# Substitutions in a minibinder against a nucleotidyltransferase domain

An arginine on a target loop, met by both backbone and side-chain atoms of the binder, marked one end of the site. The target was a nucleotidyltransferase domain-containing protein from an uncultured Adlercreutzia species, and the binder was a 67-residue minibinder. All structures and binding changes described here were computational predictions, not experimental observations.

Target sequence: MIDAITDAVPTDSIYIFGSYARREERPSSDVDIMVVTENDDERPIRYATTASTSISRLMYDAGLDYDLLARFRDDYQDRKTRRTTVDYAIANEGVKIYG

Starting binder sequence: NEESRLIGLTFDPDTGTFTIRSSPEAGYERRISFLSELARVLDEDPDISDEEFLRRAEEIRDRILSQ

Folding the sequences together gives this model.
């Protein structure tokens, strides 16, 4: 998973979050993935689409549901300081698996 | 809704964030088709609004899942 995303998207860091990160996952639980990208002029949804494509075979073969979102590095750094954001939750409860 | 659990795109207006949802229950081919069509929409209209992109994604999902 990590190599696929980093090969396809200009990746700063990757986090797993939600129930999987809290080790509360059940057989039907999703894997929640945040891809923090380098800053550029592209739209984050383009990177989320590309990253999702890059891992689709692996997640299919593993039988795992996933939710994936992407955020520019500077946006993540700014938002993670605000208590009401998903970025804050990731910074406090997530597991950094790359970067 | 049950169809959005298989494949789809959700939007959080409070954070301006899209999240891509994919389940193996949709099958590999339908998941790739969905993602490919999203990429095509962005290629055709790079400045598409968030609301219109979400609407297009829902149309794509419904069409793919009806097949």
């Amino acid at each position: 998973m990590i190599d696929a995303i980093t090969d396809a998207v200009p990746t700063d860091s990757i986090y797993i979050f939600g129930s999987y990160a809290r080790r509360e996952e059940r057989p039907s639980s999703d894997v929640d993935i945040m891809v923090v990208t380098e800053n550029d002029d592209e739209r984050p949804i383009r990177y989320a689409t590309t990253a999702s494509t890059s891992i689709s075979r692996l997640m299919y073969d593993a039988g795992l549901d996933y939710d994936l979102l992407a955020r520019f590095r500077d946006d993540y750094q700014d938002r993670k300081t605000r208590r009401t954001t998903v970025d804050y939750a990731i910074a406090n409860e997530g597991v950094k698996i790359y970067g | 809704n049950e169809e959005s659990r298989l494949i789809g795109l959700t939007f959080d207006p409070d954070t301006g964030t899209f999240t891509i949802r994919s389940s193996p229950e949709a099958g590999y081919e339908r998941r790739i088709s969905f993602l490919s069509e999203l990429a095509r929409v962005l290629d055709e209209d790079p400045d598409i609004s968030d609301e219109e992109f979400l609407r297009r994604a829902e149309e794509i999902r419904d069409r793919i899942l009806s097949q």

That arginine, Arg43, hydrogen-bonded to the backbone of binder Pro46 and Ile48 and formed a salt bridge with binder Asp50. The binder's second strand paired with target Tyr66 and Leu68, while its second helix lay along the target helix running from Ile45 to Tyr60. Each design was made from, and compared with, the best one so far, termed the template.

## Pro46Thr

Binder Pro46, in a loop, hydrogen-bonded through its backbone to target Arg43. The threonine variant had a predicted affinity similar to the template's and was not retained. Thr46 only grazed Arg43, suggesting that this bond was dispensable.

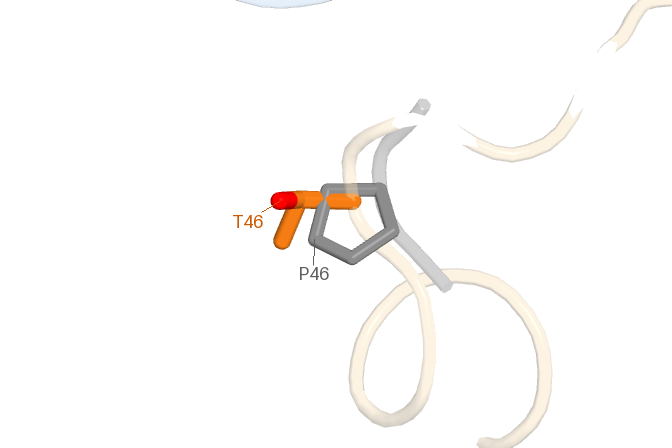
Pro46Thr, with no target residue near enough to draw; close-ups show old side chains in gray, new ones in orange and target residues in blue. In every panel, a dashed line is a polar contact in that particular model; the discussion ignores those that don't recur across predictions.

## Ser22Ile

Binder Ser22, in the second strand, paired with the backbone of target Tyr66 and rested against that residue. With isoleucine, modelled binding improved, and this design became the template. Both interactions persisted, while binder Arg21 gained contact with target Asp67, and binder Arg31 with target Ser56. A β-branched, nonpolar side chain may have steadied the strand and better suited the aromatic neighbour.

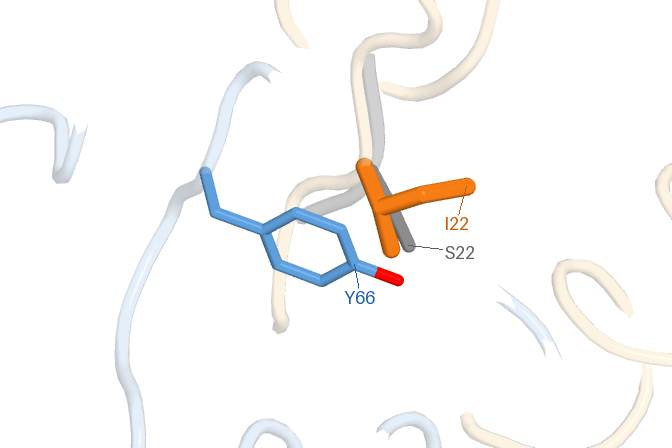
Ser22Ile beside target Tyr66.

## Tyr28Glu

Binder Tyr28, in the second helix, lay across target Ser56, Arg57 and Tyr60. The glutamate design was predicted to be indistinguishable from the template, which stayed in place. Glu28 traded those contacts for a salt bridge with Arg57, and binder Arg31 now hydrogen-bonded to Ser56. The polar gains perhaps offset the lost ring.

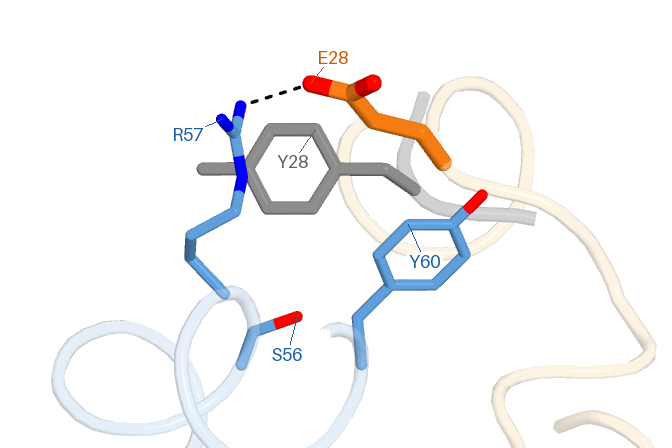
Tyr28Glu with target Ser56, Arg57 and Tyr60.

## Pro24Ala

Binder Pro24, in the loop after the second strand, touched target Gly63, Leu64 and Asp65. Alanine gave a better predicted binder and was carried forward. It kept these contacts and added a backbone hydrogen bond to Asp65, although binder Ser23 lost its own bond to that residue. Alanine has the amide hydrogen that proline lacks, which may explain the gain.

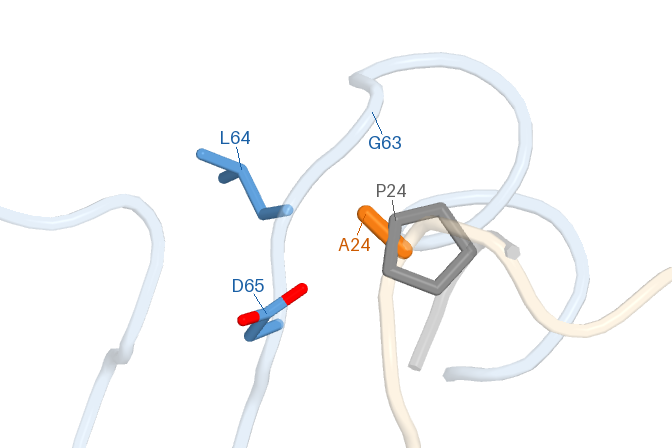
Pro24Ala with target Gly63, Leu64 and Asp65.

## Ala24Leu

Binder Ala24, which lay against target Gly63, Leu64 and Asp65, was next replaced by leucine. Computed affinity was lower, so alanine remained. Leu24 kept the backbone bond and reached target Tyr60, but no longer nestled against Asp65. The bond alone was evidently insufficient, and this loop may accommodate a small side chain more easily.

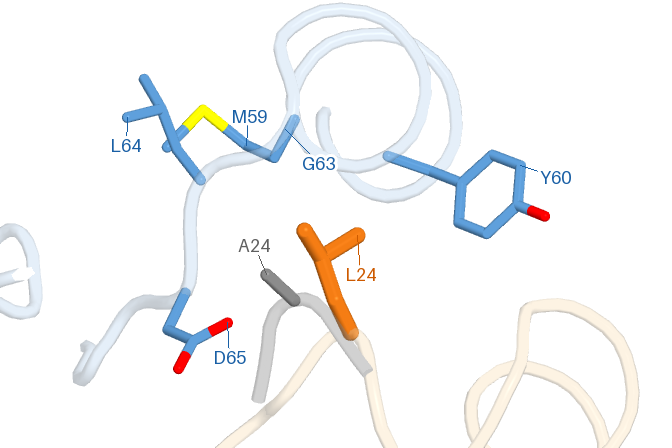
Ala24Leu with target Met59, Tyr60, Gly63, Leu64 and Asp65.

## Ala39Asp

Binder Ala39, in the second helix, made only glancing contact with target Arg46 and Thr49. With aspartate, predicted binding stayed where it was, as did the template. Asp39 hydrogen-bonded to Thr49, and binder Leu38 replaced Leu35 against that threonine. An exposed hydrogen bond may gain little over those made with water.

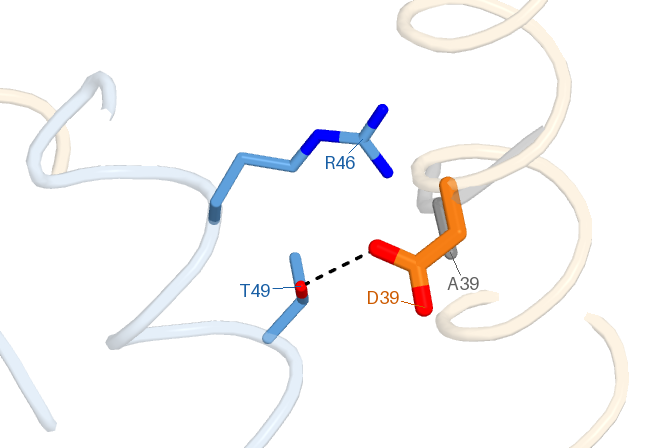
Ala39Asp with target Arg46 and Thr49.

## Ser33Ala

Binder Ser33, also in the second helix, had no persistent target contact. The alanine design was expected to bind about as tightly as the template and was set aside. Ala33 likewise stayed clear of the target, consistent with a position outside the interface.

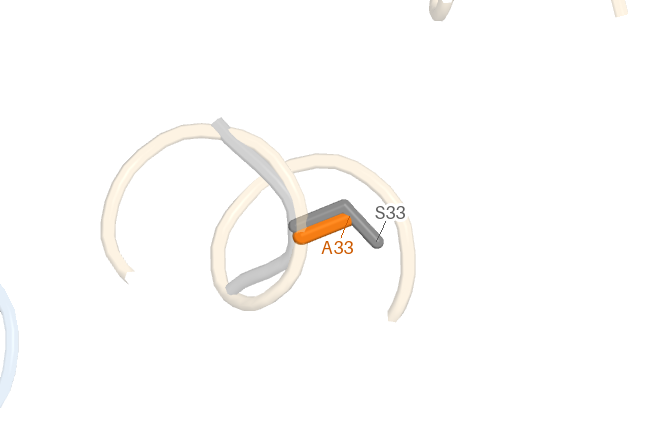
Ser33Ala, with no target residue near enough to draw.

## Glu3Leu/Arg31Ile

Binder Glu3, in the first helix, made no lasting target contact, whereas Arg31, in the second, leaned on target Tyr60. Leucine and isoleucine together yielded a better predicted binder, which became the template. Leu3 remained out of contact, and Ile31 merely brushed Ser56 and Tyr60. Binder Ser23 regained its hydrogen bond to target Asp65, and Ala24 shifted its contacts from Leu64 and Asp65 to Tyr60. This rearrangement may have helped, but neither substitution could be credited alone.

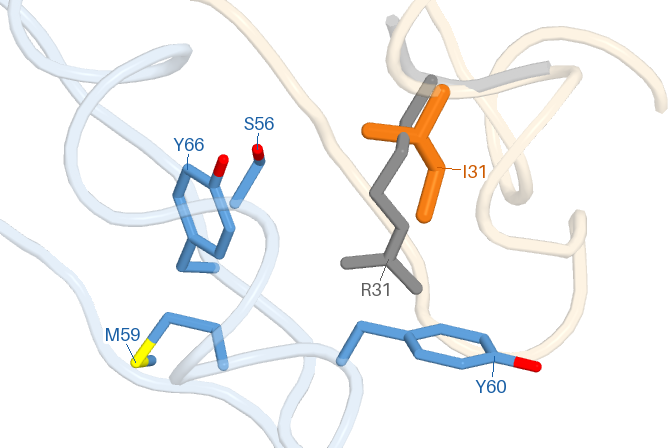
Arg31Ile with target Ser56, Met59, Tyr60 and Tyr66.

## Arg21Leu/Ala24Glu

Binder Arg21, in the second strand, formed salt bridges with target Asp30, Asp65 and Asp67, while Ala24 touched Tyr60 and Gly63. The leucine and glutamate variant had lower predicted affinity and was discarded. Leu21 kept only contact with Asp67, and Glu24 brought a negative charge close to Asp65. Lost attraction and added repulsion were both plausible causes at this acidic patch, and their effects were not separated.

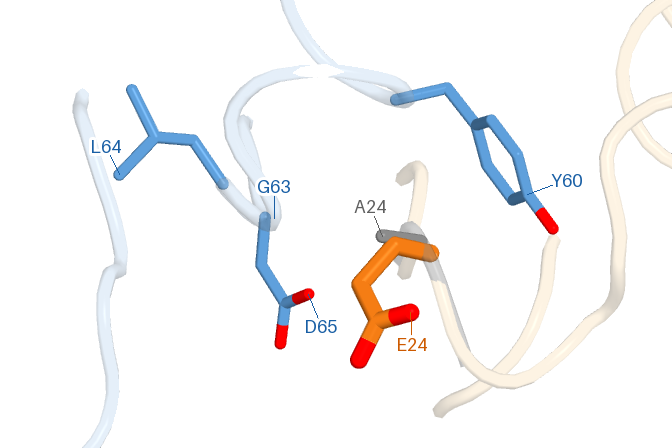
Ala24Glu with target Tyr60, Gly63, Leu64 and Asp65.

## Thr15Ser

Binder Thr15, in the loop before the second strand, began with a backbone hydrogen bond to target Arg79. With serine, modelled binding improved, and the substitution joined the template. Ser15 only skimmed Arg71 and Arg79, so the contacts did not explain the gain.

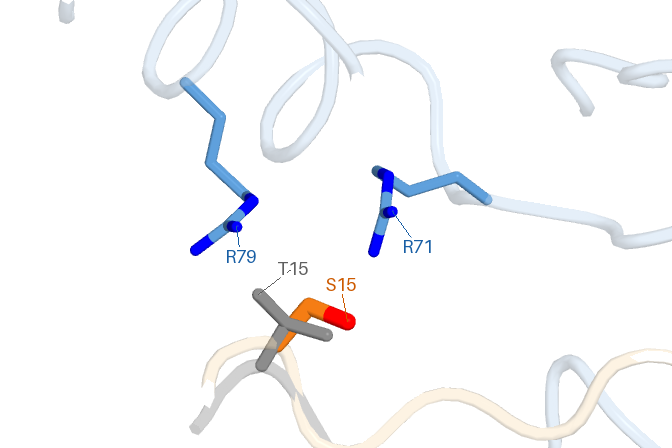
Thr15Ser with target Arg71 and Arg79.

## Glu25Asp/Ile31Leu

Binder Glu25, in a loop, lightly touched target Asp65, as Ile31 did Ser56 and Tyr60. The design with aspartate and leucine was computed to be indistinguishable from the template and was not adopted. Asp25 sat near the like-charged Asp65, Leu31 remained marginal, and binder Leu35 lost contact with target Thr53. These conservative exchanges were probably too peripheral to matter much.

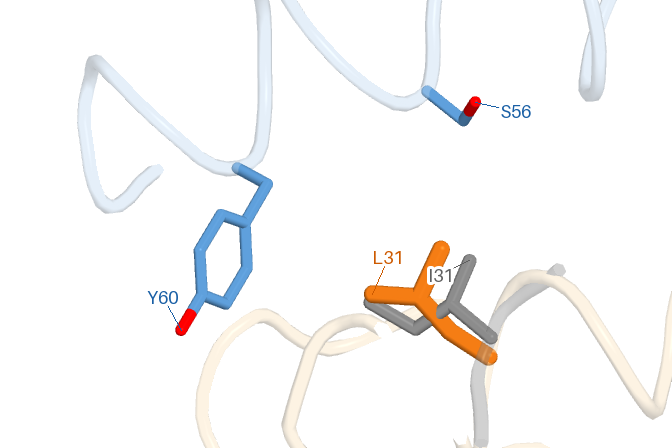
Ile31Leu with target Ser56 and Tyr60.

## Ile22Val

Binder Ile22 paired with and rested on target Tyr66. Valine was predicted to be on par with it, and isoleucine was kept. Val22 preserved both interactions, supporting the inference that β-branched, nonpolar character mattered more than the extra carbon.

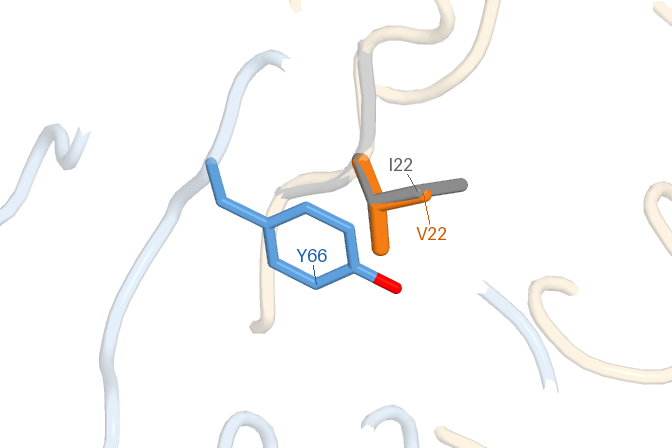
Ile22Val beside target Tyr66.

## Ala39Ser

Binder Ala39, still at the fringe of target Arg46 and Thr49, was changed to serine. Computed affinity was similar, leaving the template unchanged. Ser39 hydrogen-bonded to Arg46, but, as with aspartate, a new polar contact here apparently added little.

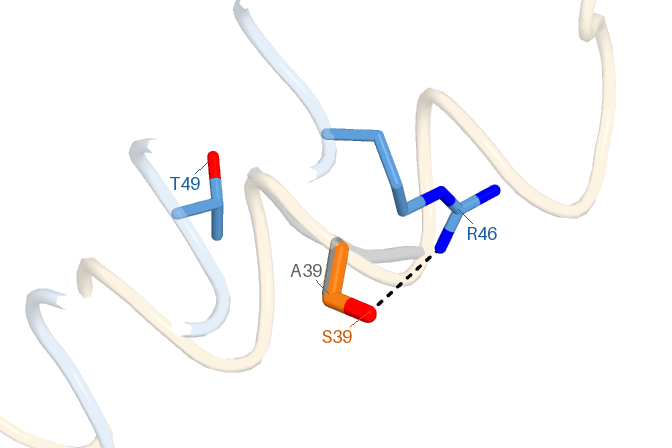
Ala39Ser with target Arg46 and Thr49.

## Ile48Phe

Binder Ile48, in the loop before the third helix, hydrogen-bonded through its backbone to target Arg43. With phenylalanine, predicted binding worsened, and isoleucine was retained. The bond survived, so the contacts offered no explanation; the larger ring may have fitted poorly within the binder itself.

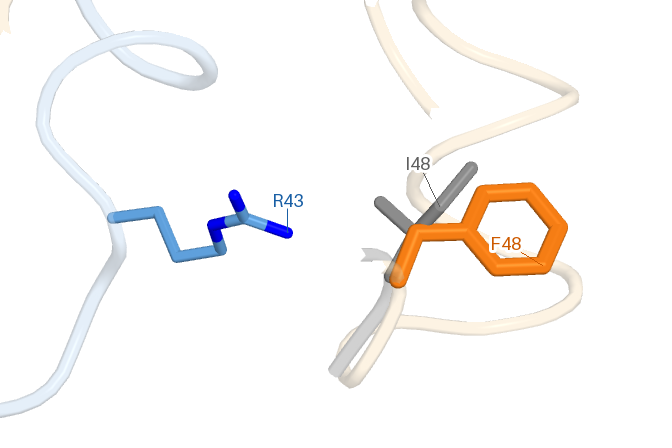
Ile48Phe beside target Arg43.

## Asp14Asn

Binder Asp14, in a loop, scarcely reached target Arg79. The asparagine design was expected to bind about as tightly as the template and was not kept. Asn14 was equally marginal, suggesting that the charge contributed little. Elsewhere, binder Leu42 gained a backbone hydrogen bond to target Arg46.

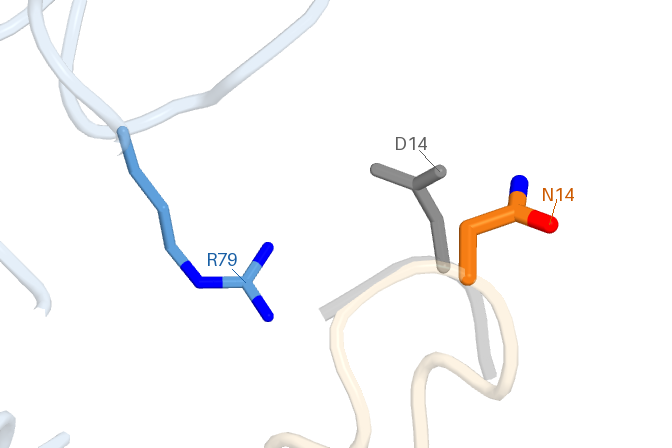
Asp14Asn beside target Arg79.

## Ala39Ile

Binder Ala39, in slight contact with target Arg46 and Thr49, was replaced by isoleucine. The design was predicted to be on par with the template, so alanine stayed. Ile39 settled against Thr49, as did binder Leu35 and Leu38. The position thus seemed as indifferent to nonpolar bulk as to hydrogen bonding.

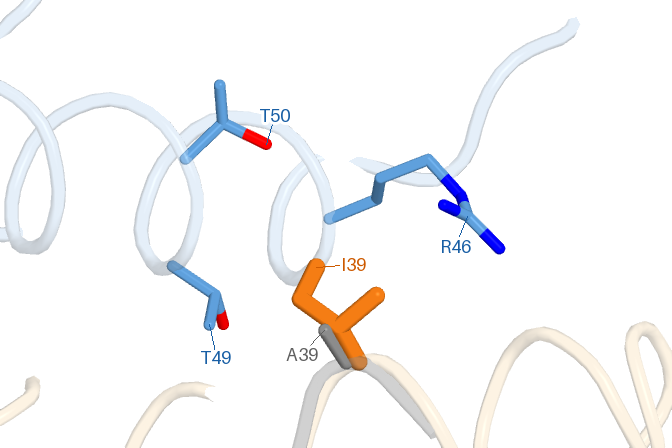
Ala39Ile with target Arg46, Thr49 and Thr50.

## The resulting design

The best design carried Glu3Leu/Thr15Ser/Ser22Ile/Pro24Ala/Arg31Ile. It was predicted to bind far better than the starting design, with a confidently modelled interface.

Final binder sequence: NELSRLIGLTFDPDSGTFTIRISAEAGYERIISFLSELARVLDEDPDISDEEFLRRAEEIRDRILSQ

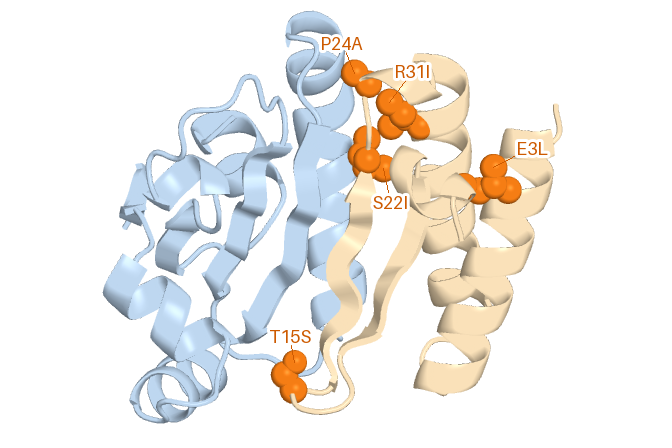
The final complex, with the target in pale blue, the binder in pale orange and side chains that differ from the start as orange spheres.

## What the predictions favored

The predictions favored a binder strand paired with target Tyr66 and Leu68, with isoleucine or valine at binder position 22, followed by a loop with a small alanine at 24 bonded to target Asp65. Arginine at 21 complemented target Asp30, Asp65 and Asp67. Serine was preferred to threonine at 15, and Leu3 with Ile31 helped as a pair.

Other binder contacts persisted without being varied, so their importance was inferred. Nonpolar Phe18, Ile20, Leu42 and Phe53 surrounded target Ile45, and Leu35 covered target Ser52 and Thr53. Binder Thr17 hydrogen-bonded to target Arg71, while acidic Asp43 and Asp50 paired with target Arg46 and Arg43, respectively.

Binder position 28 accepted tyrosine or glutamate, and the substitutions tried at 14, 33, 39 and 46 made little difference. The predictions disfavored proline or leucine at 24, phenylalanine at 48, and removing Arg21 while adding a negative charge beside the target's aspartates.